Mutational analysis of a minibinder against a hexapeptide repeat protein

The target was a transferase family hexapeptide repeat protein from Microbacteriaceae.

Target sequence: MGRTIIEFEDEHGVVTRYRRHENGRGNVATSAKVDPSTLVEPTAYVESGARVGRSVVVSGGSWIDRDAVVLDHAMIGAGVHVGEGAVIGRGAEIGSFSRIGAGATIGDFARLANDSKVPDGSDVPAGRIPRMLPRARSAA

Starting binder sequence: SMNLQEKLEYADKALEGAIEDVAEEAKEEPMSYRDMLFNIQFKLMDKVKAKGIELTPEVFNYMMSLIPKVREVLLALQQ

Here is the predicted structure of the unmutated complex.
């Protein structure tokens, strides 16, 4: 039973269908846009309308919520919730078990420690620009 | 200190506790099955961390391997 399309009805009665992402076999809503180079691990979810750029890592247990934007080379740790409409900047590193509030903006190359909590609508400033961007990992 | 087997056994127990906790919360406030799965996953992680167990890749991957079974149960309840 390898190709399961999963449907969830949300709190507003909207049904979301998911497909398995080639790189990592994670769950991607059919209306979401995830670059093929991005790793989405098997227990991660990318919700309707979300957009995930190139060479991103979405580690297991993470939920990229509706209409969130994750820009190129970001690294999303394990068990992270990226809230509705939040924006994760280029090359940002989000520590495991963090919660990024709805509509929050995480600046390019920002580095958040594990277990960070970013309030809804808040802005986390950009970090230092590294000399080499992080690489996306392929699923083993 | 706990060995790997003991950590994994605790994760099993913690999952049961997380399911019970979310089920109780769902009685207080209506919660979609998607939200139940989300909350169960996060409570599982919280319970394991509260026990002092580090979420190494071995422990975390085991914990995440348990979630698809929960998902199947919730989907069956959703009809």
């Amino acid at each position: 039973m390898g190709r399961t399309i999963i449907e969830f009805e949300d709190e507003h009665g909207v049904v979301t269908r998911y497909r398995r992402h080639e790189n990592g076999r994670g769950n991607v809503a059919t209306s979401a846009k995830v670059d093929p180079s991005t790793l989405v691990e098997p227990t991660a979810y990318v919700e309707s309308g979300a957009r995930v750029g190139r060479s991103v890592v979405v580690s297991g247990g993470s939920w990229i919520d509706r209409d969130a934007v994750v820009l190129d080379h970001a690294m999303i740790g394990a068990g992270v919730h990226v809230g509705e409409g939040a924006v994760i900047g280029r090359g940002a590193e989000i520590g495991s078990f963090s919660r990024i509030g709805a509509g929050a903006t995480i600046g390019d190359f920002a580095r958040l420690a594990n277990d960070s909590k970013v309030p809804d609508g808040s802005d986390v400033p950009a970090g230092r620009i590294p000399r080499m961007l992080p690489r996306a990992r392929s699923a083993a | 200190s706990m060995n790997l087997q003991e950590k994994l056994e605790y994760a099993d127990k913690a999952l049961e506790g997380a399911i019970e906790d979310v089920a109780e919360e769902a009685k207080e406030e209506p919660m979609s099955y998607r939200d139940m799965l989300f909350n169960i996953q996060f409570k599982l992680m919280d319970k394991v961390k509260a026990k002092g167990i580090e979420l190494t890749p071995e422990v975390f991957n085991y914990m995440m391997s348990l979630i698809p079974k929960v998902r199947e149960v919730l989907l069956a309840l959703q009809q």

All structures and binding changes were computed from modelled interfaces rather than measured.

1. The first candidate changed binder lysine 49 to glutamate (helix 2) and glutamine 78 to isoleucine (helix 3). Predicted binding favored the parent, meaning the best design so far, here the starting sequence. Neither design could be placed reliably on the target, so contacts could not explain the difference.

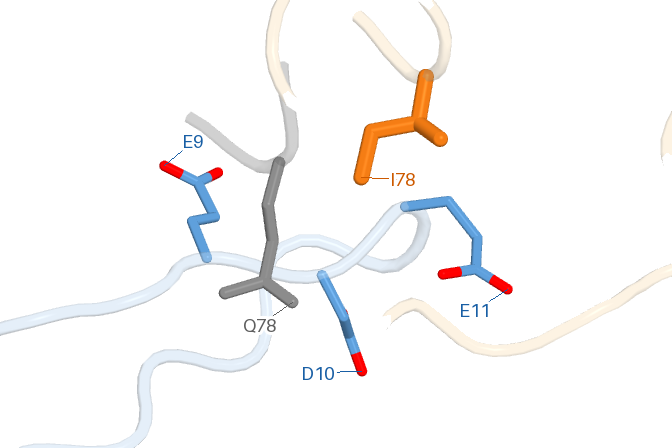
Glutamine 78 (gray) to isoleucine (orange) near target Glu9, Asp10 and Glu11 (blue), with the parent laid onto the candidate's pose. Each close-up shows one of several predicted models, with close polar atoms joined by dashes; the text goes by what most predictions agree on, which may be fewer bonds.

2. With mutations of phenylalanine 38 to threonine (helix 2) and methionine 64 to histidine (helix 3), the binder was predicted to bind less readily. Both made hydrophobic positions more polar, but neither design had a dependable pose from which to infer a cause.

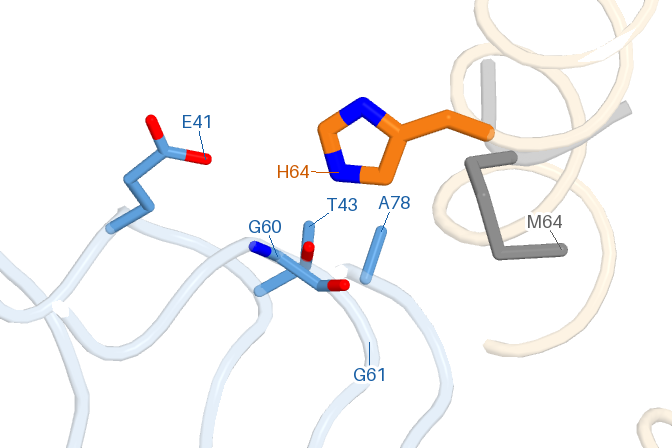
Methionine 64 to histidine near target Thr43, Gly60 and Gly61, with the parent laid onto the candidate's pose.

3. The predicted affinity conferred by phenylalanine 38 to valine far exceeded the parent's, and this candidate became the parent. The previously unplaced binder took a defined pose, with Val38 against target Trp63 and His81. A nonpolar side chain plausibly suited those rings, although this did not explain its advantage over phenylalanine.

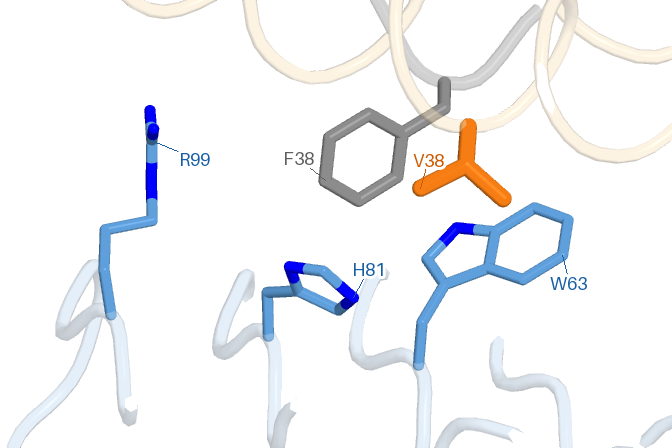
Phenylalanine 38 to valine, with target Trp63, His81 and Arg99.

4. Phenylalanine 42 to aspartate (helix 2), paired with phenylalanine 60 to valine (helix 3), left the parent a large advantage in predicted binding. Binder Phe42 had covered target Trp63, Gly79, Val80, His81 and Arg99, while binder Phe60 lay over target Gly60, Gly61, Ala78, Gly79 and Phe97. The pose became uncertain, perhaps because this glycine-rich surface needed broad hydrophobic side chains to cover it.

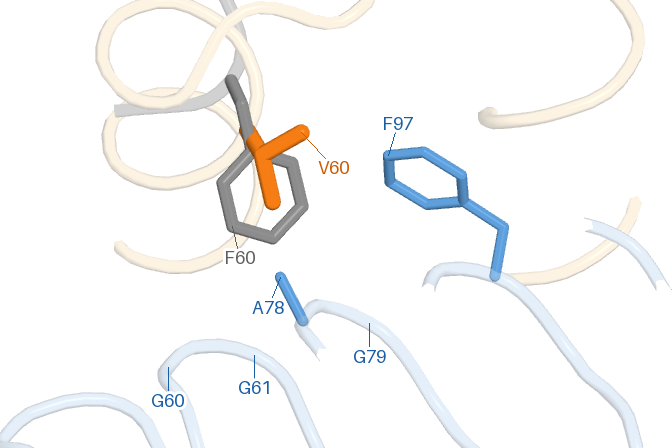
Phenylalanine 60 to valine, with target Gly60, Gly61, Ala78, Gly79 and Phe97.

5. Carrying leucine 55 to lysine (loop) and arginine 71 to proline (helix 3), the binder was expected to bind far less readily. Leucine had contacted target Phe97, and arginine target Ile6 and Phe8, but no reliable pose remained. Either a charge beside the aromatic ring or a proline disrupting the helix could have been responsible.

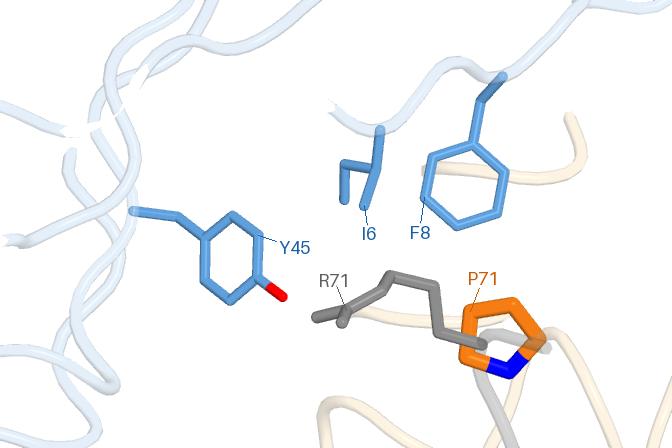
Arginine 71 to proline near target Ile6, Phe8 and Tyr45, with the candidate laid onto the parent's pose.

6. The modelled affinity with methionine 45 to tyrosine (helix 2) trailed the parent's. Methionine had touched target Gly79 and Phe97; tyrosine kept only the latter and hydrogen-bonded to target Asp115. Packing shifted elsewhere, and binder Arg34 lost its salt bridge to target Asp65, suggesting that accommodating the ring cost more than the new bond returned.

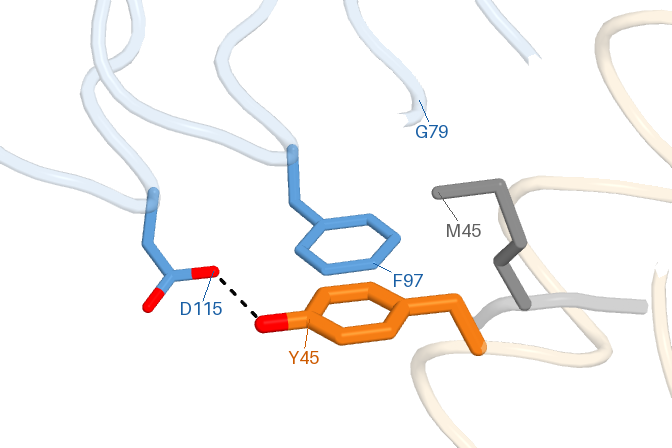
Methionine 45 to tyrosine, with target Gly79, Phe97 and Asp115.

7. When methionine 45 to leucine and phenylalanine 60 to isoleucine were jointly compared with the parent, computed binding strongly favored the parent. Both original residues had met target Gly79 and Phe97, whereas the candidate had no settled placement. Since both replacements were hydrophobic, shape probably mattered at one or both positions.

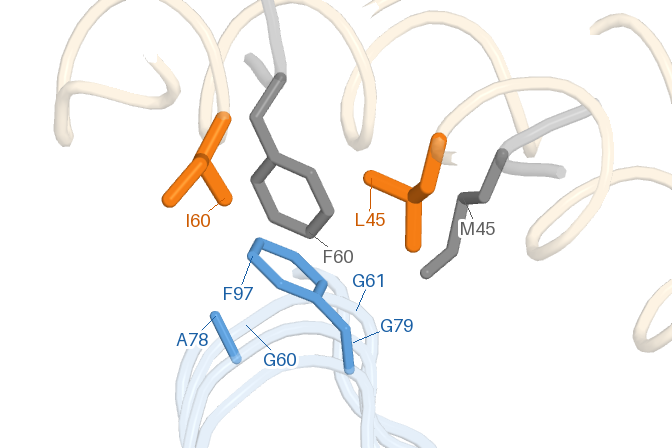
Phenylalanine 60 to isoleucine and methionine 45 to leucine, with target Gly60, Gly79 and Phe97.

8. With phenylalanine 42 to aspartate and arginine 71 to lysine, the binder was predicted to bind far less readily. The phenylalanine's packing around target Trp63 and the arginine's against target Ile6 and Phe8 gave way to an uncertain pose. Lysine preserved the charge, making aspartate on a largely nonpolar patch the likelier cause, though it was never tested alone.

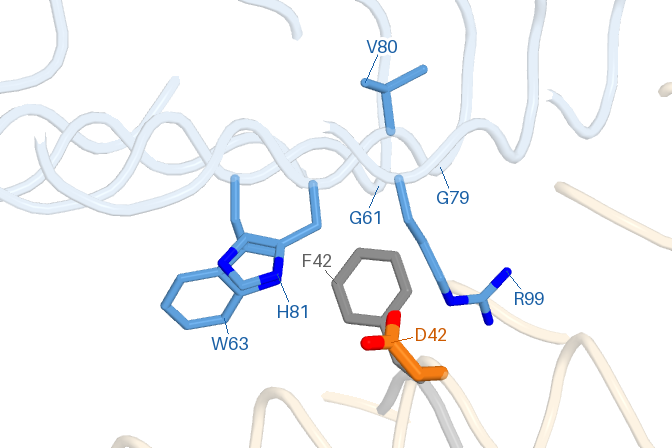
Phenylalanine 42 to aspartate, with target Trp63, Gly79, Val80, His81 and Arg99.

9. The computed affinity conferred by leucine 75 to tyrosine (helix 3) fell below the parent's. Leucine had rested on target Phe8, whereas tyrosine held no consistent target contact. A new contact between binder Arg71 and target Tyr45 apparently did not compensate.

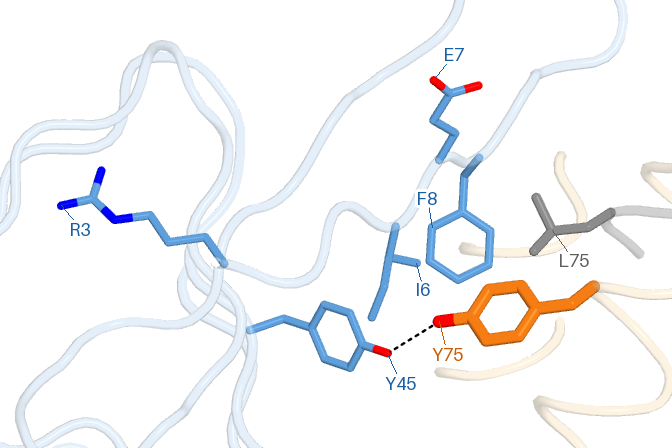
Leucine 75 to tyrosine, with target Ile6, Phe8 and Tyr45.

10. Valine 38 to asparagine, together with leucine 74 to valine (helix 3), gave the parent a wide lead in predicted binding. Binder Val38 had engaged target Trp63 and His81, while binder Leu74 only grazed target Phe8. The candidate could not be positioned reliably, possibly because a polar amide suited those rings poorly, although the mutations were not separated.

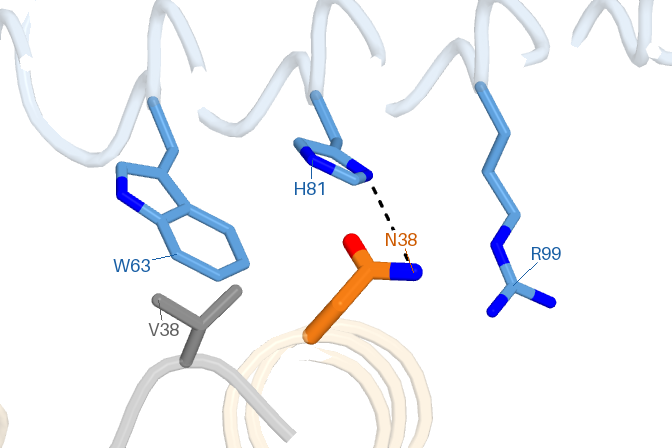
Valine 38 to asparagine, with target Trp63, His81 and Arg99.

11. Bearing arginine 34 to phenylalanine and phenylalanine 42 to tryptophan, both in helix 2, the binder was expected to bind less readily. Phe34 added packing against target Trp63 and Arg66 but forfeited the salt bridges to target Glu47 and Asp65. Binder Trp42 reached target Phe97 while leaving Trp63, Gly79 and Val80, and binder Gln41 lost its hydrogen bond to target Trp63. Either mutation could have caused the decline.

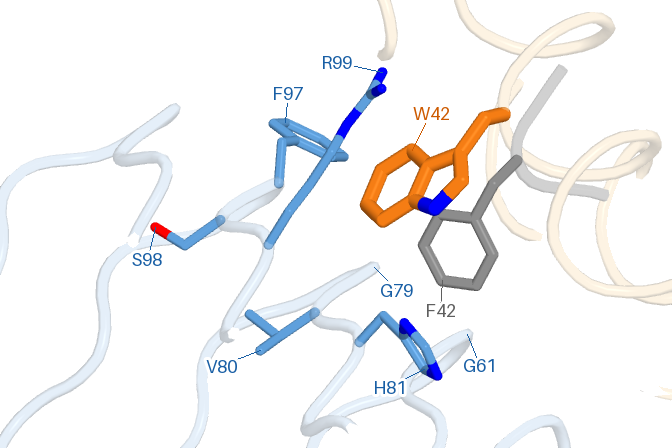
Phenylalanine 42 to tryptophan, with target Gly79, Val80, His81, Phe97 and Arg99.

12. The predicted affinity with methionine 64 to phenylalanine trailed the parent's by a wide margin. Methionine had fitted against target Thr43 and Gly61, and its replacement left the pose unresolved. A rigid ring may have been unable to occupy the space taken by the flexible chain.

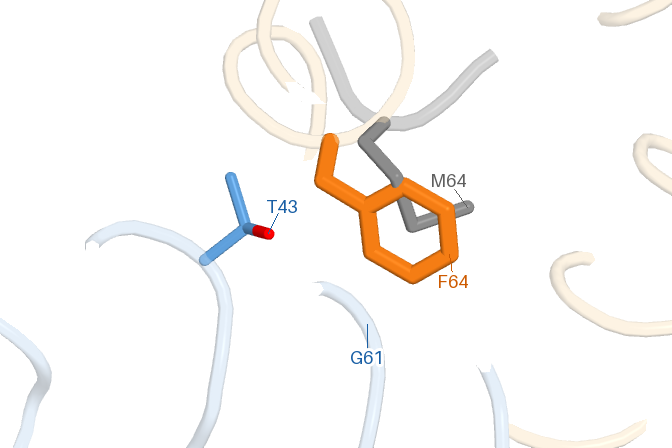
Methionine 64 to phenylalanine, with target Thr43 and Gly61.

13. Set against the parent, proline 68 to valine (helix 3) held the advantage in predicted binding and was carried forward. Proline had made no lasting target contact, and valine merely brushed target Thr43. Nearby gains, including binder Leu75 on target Ile6, came with losses, including binder Val38 on target His81. The contacts thus gave no clear explanation, but removing proline may have steadied the helix.

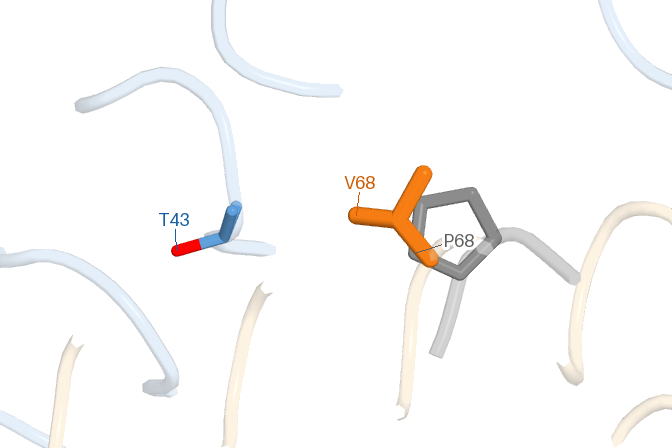
Proline 68 to valine, with target Thr43.

14. After mutation of lysine 49 to valine, the binder was predicted to bind far less readily. Lysine had formed a salt bridge with target Asp115, which an uncharged side chain could not supply, and the binder's placement became doubtful.

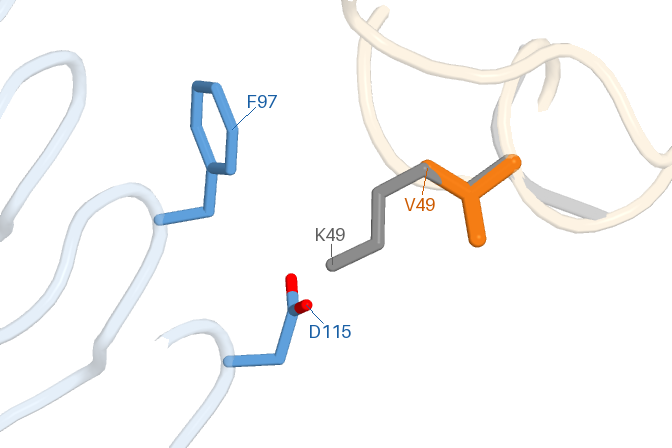
Lysine 49 to valine near target Phe97 and Asp115, with the candidate laid onto the parent's pose.

15. The modelled affinity conferred by lysine 49 to alanine fell far short of the parent's. Target Asp115 again lost its partner, and no dependable pose emerged. Because alanine suits helices, the missing long, positive side chain explained both results better than valine's branching did.

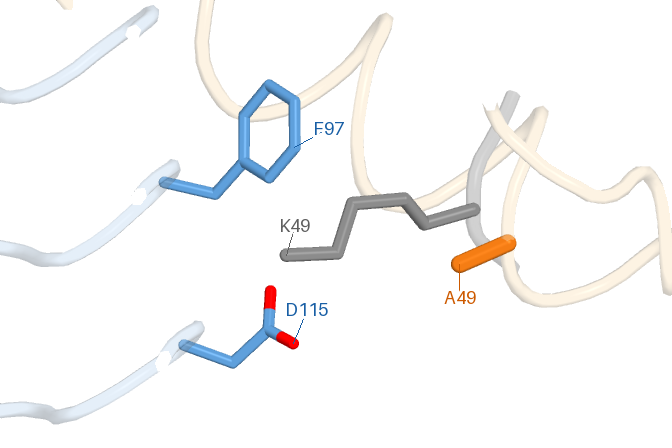
Lysine 49 to alanine, with target Phe97 and Asp115.

16. Proline 30 to glycine (loop), combined with valine 38 to phenylalanine, gave the candidate a large advantage in computed binding, and both were retained. Binder Phe38 contacted target Trp63 and His81, where the parent's valine reached only Trp63. Glycine gave up proline's glancing contact with target Glu11, and binder Asp35 no longer lay near that like charge. Fuller aromatic packing, a freer loop or reduced repulsion may have contributed. Given candidate 3, phenylalanine's value appeared to depend on the surrounding sequence.

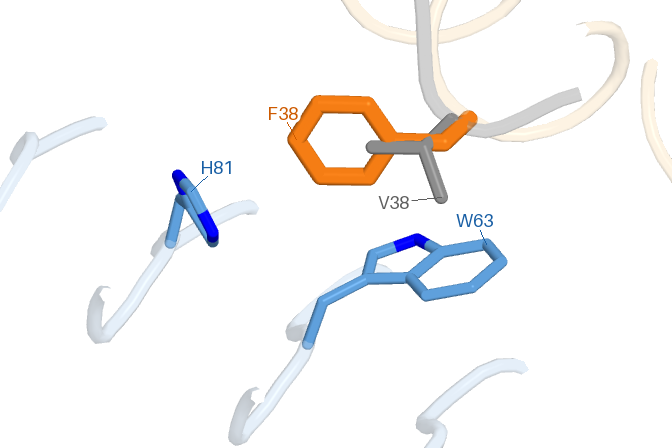
Valine 38 to phenylalanine, with target Trp63 and His81.

17. The predicted affinity with arginine 71 to methionine roughly equalled that of the parent, which was kept. Methionine preserved the contact with target Ile6 but lost the hydrogen bond to target Tyr45, suggesting that a long side chain's packing mattered more here than its polar tip.

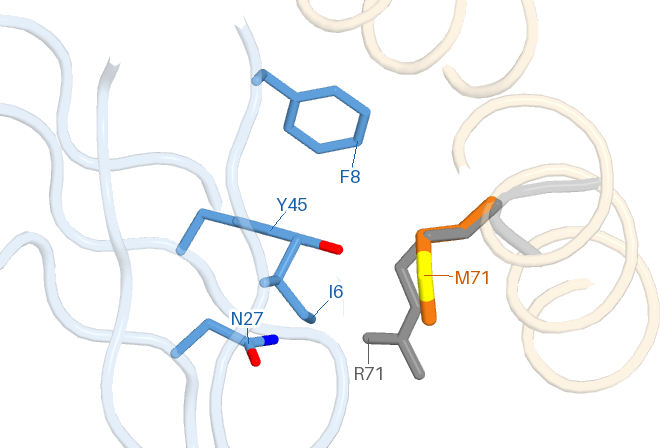
Arginine 71 to methionine, with target Ile6, Phe8, Asn27 and Tyr45.

18. With phenylalanine 38 changed to tryptophan, the binder was predicted to bind far less readily. Tryptophan still met target Trp63 and His81, and binder Arg34 gained packing against target Glu47, so the contacts did not account for the decline. The larger ring may have fitted less well.

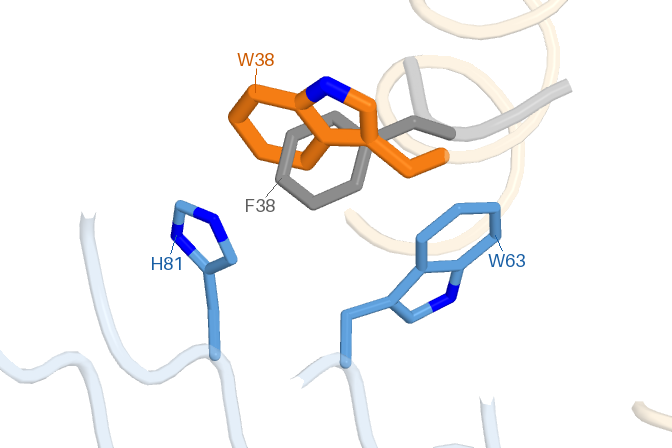
Phenylalanine 38 to tryptophan, with target Trp63 and His81.

The best design was candidate 16, which had a confidently modelled interface and far better predicted binding than the start. Because position 38 had reverted, it differed only by proline 30 to glycine and proline 68 to valine. Neither new residue made a substantial target contact, which suggested an effect through the binder's backbone.

Final binder sequence: SMNLQEKLEYADKALEGAIEDVAEEAKEEGMSYRDMLFNIQFKLMDKVKAKGIELTPEVFNYMMSLIVKVREVLLALQQ

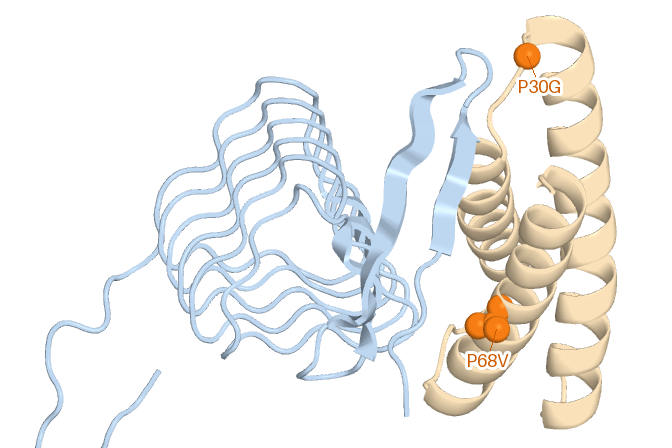
The final complex, with the target pale blue, the binder pale orange and the side chains that differ from the start as orange spheres.

Overall, the predictions favored a hydrophobic center, with binder Phe38 and Phe42 against target Trp63 and His81, and binder Phe60 across the glycine-rich surface. Binder Met45 and Leu55 met target Phe97, binder Met64 met target Thr43, and binder Leu75 covered target Ile6 and Phe8. Binder position 71 accepted arginine or methionine. Around this center, the models favored complementary polar groups: binder Lys49 with target Asp115, binder Arg34 with target Glu47 and Asp65, and, although never varied, binder Asp46 with target Arg99 and binder Gln41 with target Gly61 and Trp63.

The predictions disfavored removing the binder's Lys49, keeping proline at position 68, introducing aromatic rings at positions 45, 64 or 75, and enlarging position 38 to tryptophan. On the weaker evidence of paired mutations, they also disfavored polar residues at positions 38 and 42, smaller branched residues at position 60, and proline at positions 30 and 71.